The binder covered a surface made mostly of loops, with a short stretch of helix at one side and a few strand residues alongside, where hydrophobic side chains lay among charged and polar groups. This surface belonged to adenosine phosphoramidase, a promiscuous Hit-family phosphohydrolase, and the binder was an 87-residue helical minibinder. All structures and binding effects described here were computed, not measured.

Target sequence: MSDCIFCKIIDGDIPCAKVYEDEHVLAFLDISQVTKGHTLVIPKIHKENIYDMTPEVSNHYFQAIPKIARAIKQEFEPIGLNLLNNNGEKAGQSVFHYHMHIIPRYGKGDGFGAVWKSHQDQYTSEDLKDISSAIHTRLTSS

Starting binder: KKSRREALRLLLEMYLKFDLAHKYFFESDGSDPDEDDRKFREEMARAREEIDKVLDEVDEEKIDNMSDAEYQLYVNEQIQKIMEKIQ

Here is the predicted structure of the unmutated complex.
């Protein structure tokens, strides 16, 4: 917590280009600007990743995101927008304080890309039913 | 204690790690995840060496006297320089 750079930004120890702030949420520009308007949205309470988010924190947090996204859309008129939340280092999480990237899109070559490879040919309908049932059981058994 | 030099290490590491993690864990098709992890670790190690050089050479009084805007620009410039050296 004391070594968390986002907590230091929340406390004002490290400056940021603030976009939005309320009791529960701070949003500020990502200095890299992968695309123009690239914004980070963080809860003020330190939660490491999606698995630490409680219903109450999640409700306050996500209520801010559509508002910020609409402001970015109105100002920069992107042709689309990605919300990216990485959970875990191997999924691309570099700061272990939960955060959403808002990445406005301006077309081919705008600076953002993701690789997506289908593995559909490795799964039967029965496999999919088994996978979905396993996940459902975890949700209803806890 | 709360010098900008200490903050500089955290900021540089954060943004360099973001760029490298995106490159190897998000832009990769995942066909060779052990190679992706190895390259990520190797480039992060080089980035940390470059961060150490920046911290050893930085004029602490100069950066402490920058405006917030000047400091953010300085941080971004160091990120770009390091990325060019390790990429």
């Amino acid at each position: 917590m004391s070594d968390c750079i986002f907590c230091k930004i929340i406390d004002g120890d490290i400056p940021c280009a603030k976009v939005y702030e309320d009791e529960h949420v701070l949003a500020f520009l990502d200095i890299s600007q992968v695309t123009k308007g690239h914004t980070l949205v963080i809860p003020k309470i330190h939660k490491e990743n999606i698995y630490d988010m409680t219903p109450e924190v999640s409700n306050h947090y996500f209520q801010a995101i559509p508002k910020i996204a609409r402001a970015i859309k109105q100002e920069f008129e992107p042709i689309g927008l990605n919300l990216l939340n990485n959970n875990g280092e191997k999924a691309g999480q570099s700061v272990f304080h939960y955060h959403m990237h808002i990445i406005p899109r301006y077309g081919k070559g705008d600076g953002f890309g993701a690789v997506w490879k289908s593995h559909q040919d490795q799964y039967t309908s029965e496999d999919l039913k088994d996978i979905s049932s396993a996940i459902h059981t975890r949700l209803t058994s806890s | 204690k709360k010098s900008r030099r200490e903050a500089l290490r955290l900021l540089l590491e954060m943004y360099l790690k973001f760029d490298l993690a995106h490159k190897y864990f998000f832009e990769s098709d995942g066909s060779d995840p052990d190679e992706d992890d190895r390259k990520f670790r190797e480039e992060m190690a080089r980035a940390r060496e470059e961060i150490d050089k920046v911290l050893d050479e930085v004029d602490e009084e100069k950066i402490d006297n920058m405006s917030d805007a000047e400091y953010q620009l300085y941080v971004n410039e160091q990120i770009q320089k390091i990325m060019e050296k390790i990429q």

Each design was made from the baseline, meaning the best design up to that point, and compared with it. Substitutions were carried forward only when the design became the new baseline.

## Design 1: I79→K

I79 lay in the binder's fourth helix, and its contacts were unknown because the starting design could not be placed reliably on the target. Variant I79→K behaved in the prediction as an improved binder and became the baseline. The lysine formed a hydrogen bond with target S32. Its long side chain ends in a donor that isoleucine lacks, which probably helped to anchor the helix.

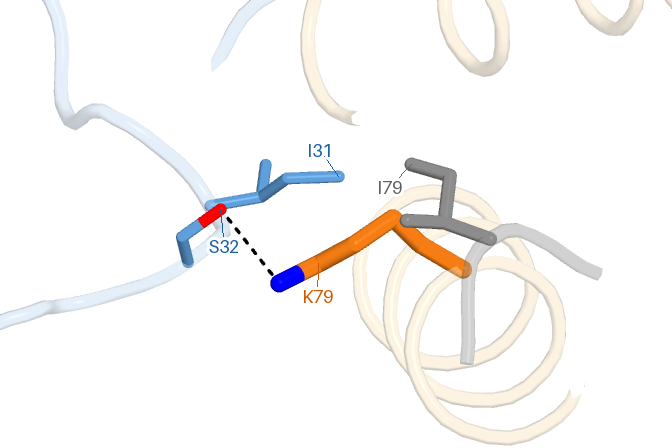
I79→K near target I31 and S32, with the old side chain gray, the new one orange and target residues blue. In every panel, a dashed line is a polar contact in that particular model; some don't hold up in repeat predictions, and the text doesn't count them.

## Design 2: K2→Q

K2, in a loop at the binder's N terminus, rested against target K8. The K2→Q variant was expected to bind about as well as the baseline and was not kept. Glutamine only grazed target K8, D13 and I14, which suggested that the original contact contributed little.

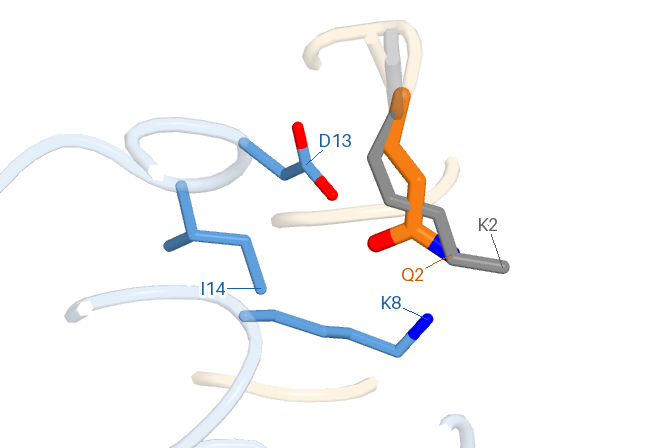
K2→Q with target K8, D13 and I14.

## Design 3: F18→L

F18, in the binder's first helix, lay against target L40 and V95. Placed in the baseline, F18→L shifted predicted binding unfavorably and was dropped. The variant had no dependable pose from which to read contacts. Perhaps the smaller leucine gave up the ring's packing and offered nothing in exchange.

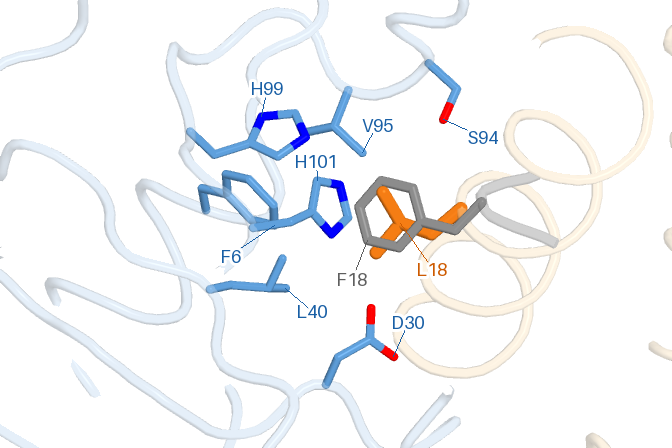
F18→L with target F6, D30, L40, V95 and H101.

## Design 4: F18→E

The same phenylalanine, in contact with target L40 and V95, was changed to glutamate. According to the prediction, F18→E made the binder far better at holding the target, and this design became the baseline.

The glutamate sat close to target D30, a pairing of like charges that did not explain the gain. Elsewhere, binder K17 gained a hydrogen bond to the backbone of target S94 and binder F25 met target E89, while binder H22 lost its packing against target F112. The first helix may therefore have settled differently as a whole.

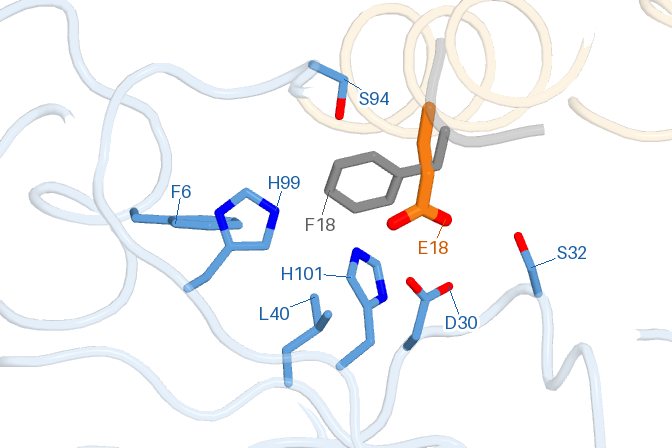
F18→E with target D30, S32, L40, S94 and H101.

## Design 5: H22→W + F26→M

In the first helix, H22 was hydrogen-bonded to target N86, and F26 covered target L84, F112 and A114. Variant H22→W + F26→M was modelled as roughly equivalent to the baseline, and neither substitution was retained. Tryptophan gave up the hydrogen bond and took over target L84 and F112, methionine lay against target G92, and binder D37 gained packing with target K90. Gains and losses may have cancelled, but the two substitutions were not tested separately.

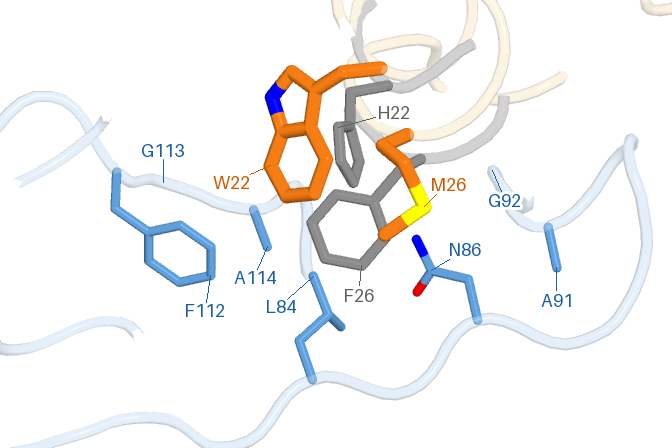
H22→W + F26→M with target L84, N86, G92, F112 and A114.

## Design 6: D37→L

D37, in the second helix, formed a salt bridge with target K90 while lying near the like charge of target E89. The D37→L variant was predicted to bind less tightly than the baseline and was set aside. Leucine still touched target K90, and binder L11 and H22 gained contacts. The lost salt bridge apparently outweighed both those additions and the relief of charge repulsion.

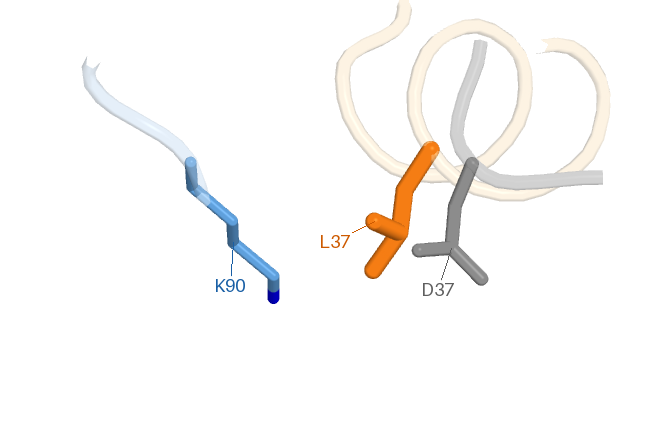
D37→L beside target K90.

## Design 7: K79→H

K79 supplied the fourth helix's hydrogen bond to target S32. Introducing K79→H caused a large unfavorable shift in computed binding, so lysine stayed. Histidine scarcely reached the serine, and new packing between binder L10 and target I5 did not compensate. Although histidine can form hydrogen bonds, it was probably too short and rigid to make this one.

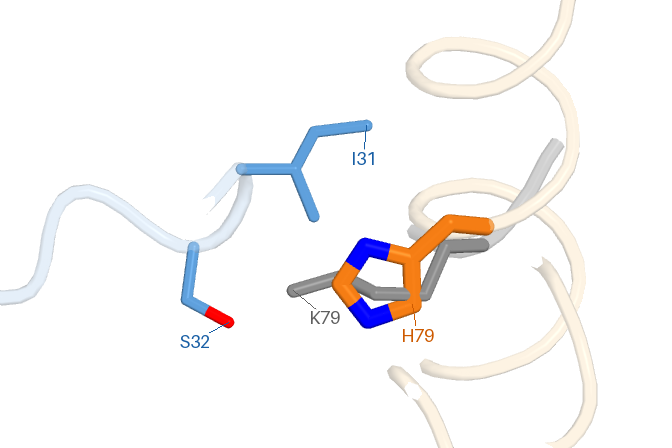
K79→H with target I31 and S32.

## Design 8: F25→E

F25, in the first helix, leaned on target E89 and K90. In the prediction, F25→E made the binder far worse at holding the target, and it was discarded. No reliable pose emerged, so the explanation remained tentative. A ring can lie along the hydrocarbon portions of charged side chains, whereas glutamate would offer less surface and bring a negative charge toward target E89.

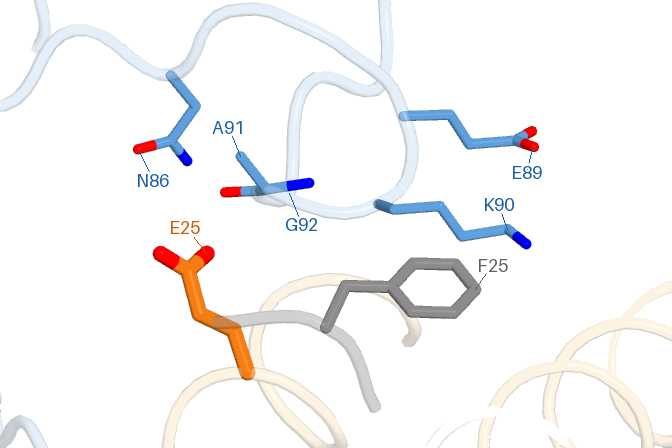
F25→E, laid onto the baseline's pose, with target N86, E89, K90, A91 and G92.

## Design 9: E18→Y

Binder E18 lay next to the like charge of target D30. Variant E18→Y behaved in the calculation as a severely compromised binder, and glutamate was kept. The variant's position on the target was uncertain. Together with the earlier phenylalanine, this result suggested that a bulky neutral ring suited the site much less than a carboxylate did, even with a hydroxyl attached.

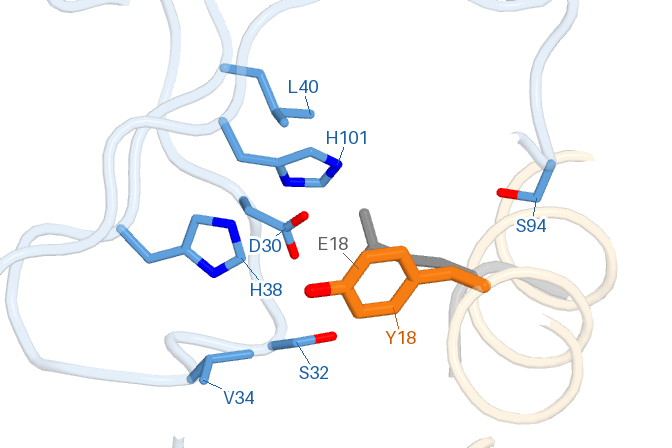
E18→Y with target D30, S32, H38, L40 and H101.

## Design 10: K81→R

K81 lay in the fourth helix and made no lasting contact with the target. The K81→R variant was expected to bind about as tightly as the baseline and was not adopted. Arginine found no consistent partner either, so exchanging these positive side chains probably left the interface undisturbed.

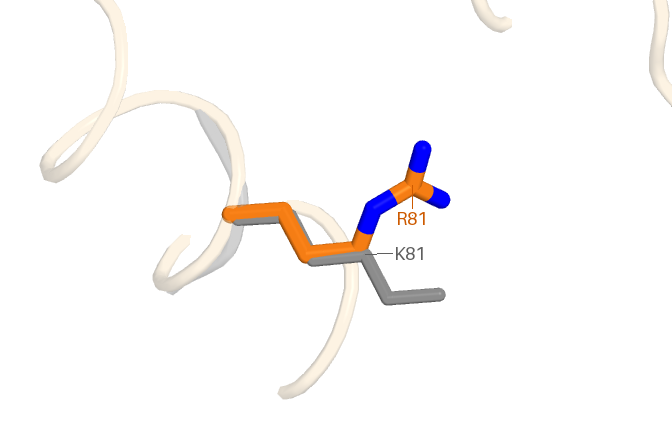
K81→R, with no target residue near enough to be drawn.

## Design 11: Y71→W

Y71, in the fourth helix, sat against target P15, a common pairing of an aromatic ring with proline. Placed in the baseline, Y71→W weakened predicted binding and was rejected. Tryptophan only brushed the proline, perhaps because its larger ring fitted poorly. Binder K2 exchanged packing with target K8 for a salt bridge to target D13, and binder L10 and L11 met target I5, but binder K17 lost its hydrogen bond to target S94.

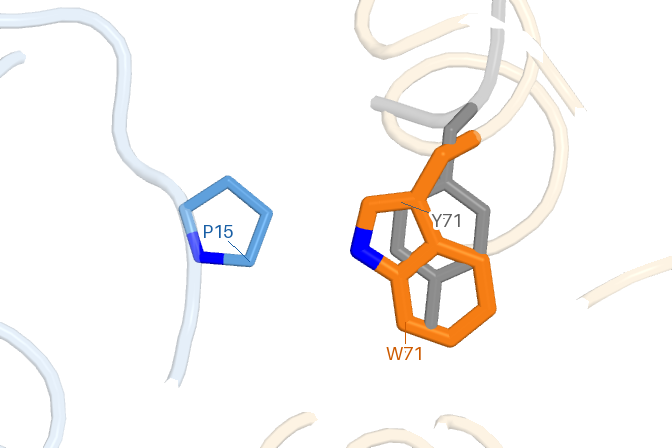
Y71→W beside target P15.

## Design 12: Q72→Y

The next binder residue, Q72, made only glancing contact with target P15, C16 and I31. According to the prediction, Q72→Y made the binder no better or worse at holding the target, and the baseline stood. Tyrosine covered target P15, C16 and A17 and hydrogen-bonded to the backbone of the latter two. These contacts brought no evident benefit, possibly because burying polar groups also costs them their bonds to water.

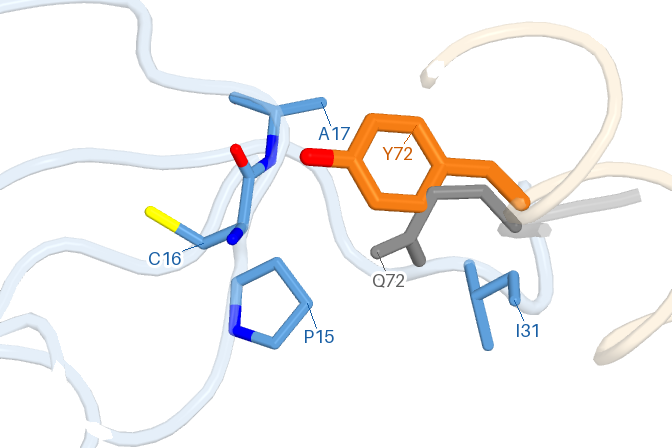
Q72→Y with target P15, C16, A17 and I31.

## Design 13: Q72→L

Q72, still loosely placed near target P15, C16 and I31, was next changed to leucine. Variant Q72→L was modelled as an improved binder and became the baseline. Leucine nestled against target C16 and A17, and binder D68 gained contact with target P15. A compact nonpolar side chain probably matched this patch without the bulk of tyrosine or the need to bury a polar tip.

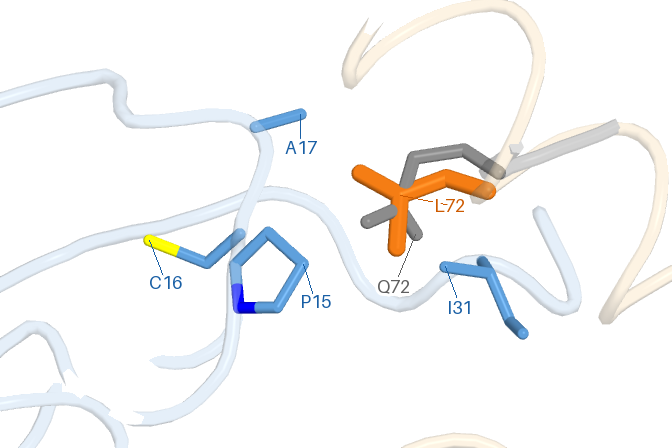
Q72→L with target P15, C16, A17 and I31.

## Design 14: L11→Y + M14→Y

In the first helix, L11 touched target I5 and I14, and M14 touched target I5, F6 and V95. The L11→Y + M14→Y variant was predicted to bind less tightly than the baseline and was not kept. Binder Y11 added contact with target I9 and a hydrogen bond to the backbone of target P15, while binder Y14 lost target I5. The rings may have crowded this hydrophobic patch, though neither substitution could be blamed individually.

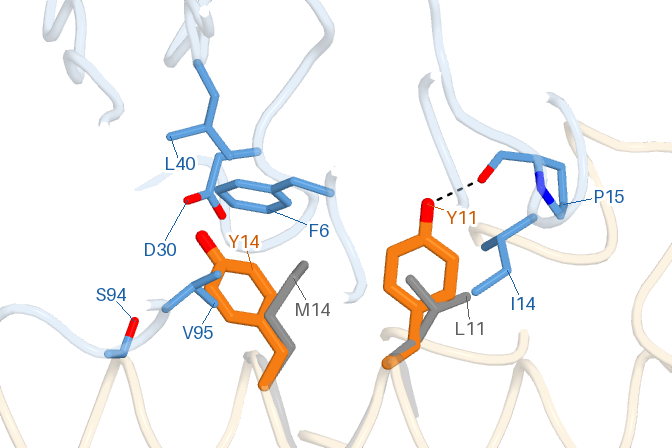
L11→Y + M14→Y with target F6, I14, P15 and V95.

## Design 15: F26→I + Y71→F

F26 in the first helix contacted target L84, F112 and A114, while Y71 in the fourth contacted target P15. Together, F26→I + Y71→F shifted computed binding favorably, and both were carried forward. Isoleucine lay against target G92 and A114, phenylalanine kept the proline contact, and binder K2 lost its packing with target K8. A closer fit at position 26 or removal of the hydroxyl at 71 could have helped, but no variant separated the two.

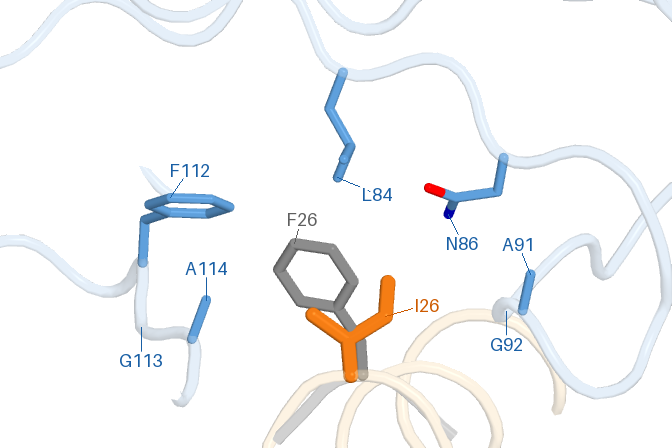
F26→I with target L84, G92, F112 and A114.

## Design 16: Y15→S

Y15, in the first helix, lay across target D30 and I31 and hydrogen-bonded to the latter's backbone. By the prediction, Y15→S left the binder about as good at holding the target, and tyrosine remained. Serine formed a hydrogen bond with target S32, binder E27 met target G113, and binder V75 lost its packing with target I31. The new contacts may have offset the loss of the ring.

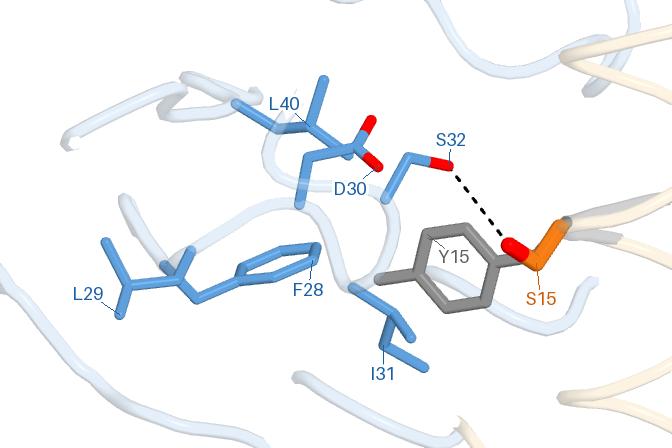
Y15→S with target D30, I31 and S32.

## Design 17: D37→E

Binder D37 engaged target K90 through both packing and a salt bridge. Variant D37→E behaved in the calculation much like the baseline and did not replace it. Glutamate preserved both interactions. Set beside the leucine result, this suggested that negative charge mattered more here than side-chain length.

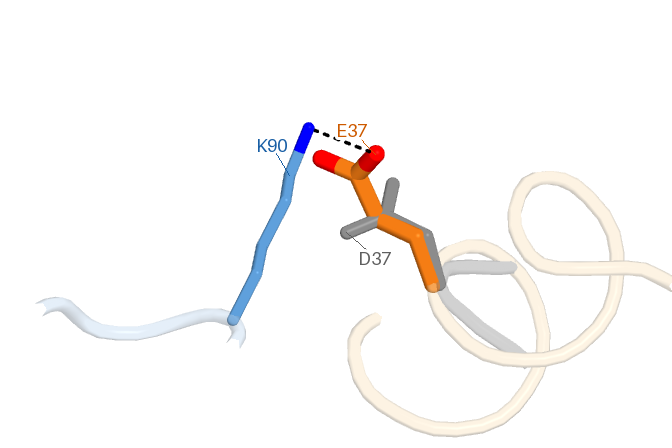
D37→E beside target K90.

## Design 18: F40→Y

F40, in the second helix, only skimmed target E89. The F40→Y variant was expected to bind about as well as the baseline and was not retained. Tyrosine's contact was just as faint, so the hydroxyl seemed to add little. Binder K17 lost its hydrogen bond to target S94 without an evident penalty.

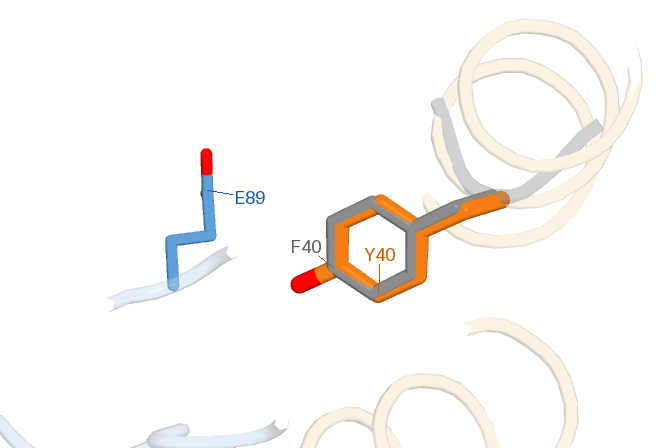
F40→Y beside target E89.

## Design 19: E18→L

In this baseline, E18 remained near target D30 but also hydrogen-bonded to target S32 and rested against target H101. Introducing E18→L shifted predicted binding unfavorably, so glutamate stayed. Leucine made only light contact with target D30, L40, S94, H99 and H101. Binder Y15, D19 and N76 gained hydrogen bonds, but these did not make up the difference. Glutamate probably suited the site's serine and histidine well enough to outweigh the nearby negative charge.

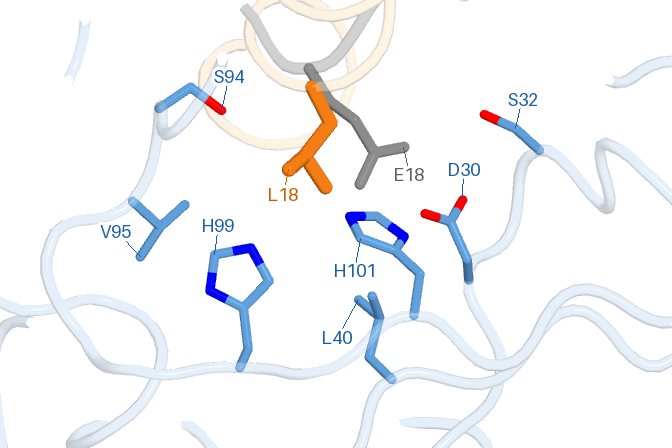
E18→L with target D30, S32, L40, S94, H99 and H101.

## The resulting binder

The best design overall was design 15, which carried F18→E + F26→I + Y71→F + Q72→L + I79→K. It ranked far above the start in predicted binding, and its interface was modelled with confidence.

Final binder: KKSRREALRLLLEMYLKEDLAHKYFIESDGSDPDEDDRKFREEMARAREEIDKVLDEVDEEKIDNMSDAEFLLYVNEQKQKIMEKIQ

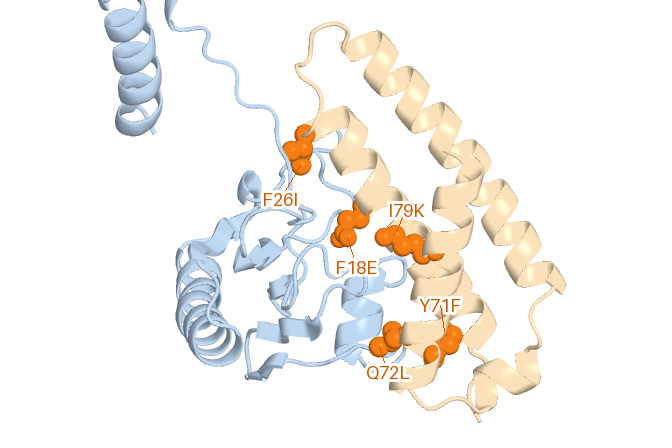
The final complex, with the target pale blue, the binder pale orange and the side chains that differ from the start as orange spheres.

The predictions favored an interface carried mainly by the binder's first and fourth helices. In the first, nonpolar A7, L10, L11 and M14 covered the patch formed by target I5, F6, I14 and V95. Further along, binder F25 supplied a ring against target K90, and binder H22 and I26 met the loop running from target F112 to A114. In the fourth helix, the preference was for a single aromatic ring at 71 against target P15 and a compact hydrophobic side chain at 72 against target C16, A17 and I31.

The favored polar residues were glutamate at binder position 18 and lysine at 79, both reaching target S32, along with either acidic residue at 37 opposite target K90. Binder K17 and R41 paired with target E89, although neither was varied. Binder positions 2, 15, 40 and 81 tolerated the substitutions tried.

The predictions argued against aromatic rings or leucine at 18, histidine at 79, glutamate at 25, leucine at 37, tryptophan at 71, and tyrosines at 11 and 14 together. Across this surface they favored side chains of suitable reach and polarity, and added contacts alone were a poor guide to predicted affinity.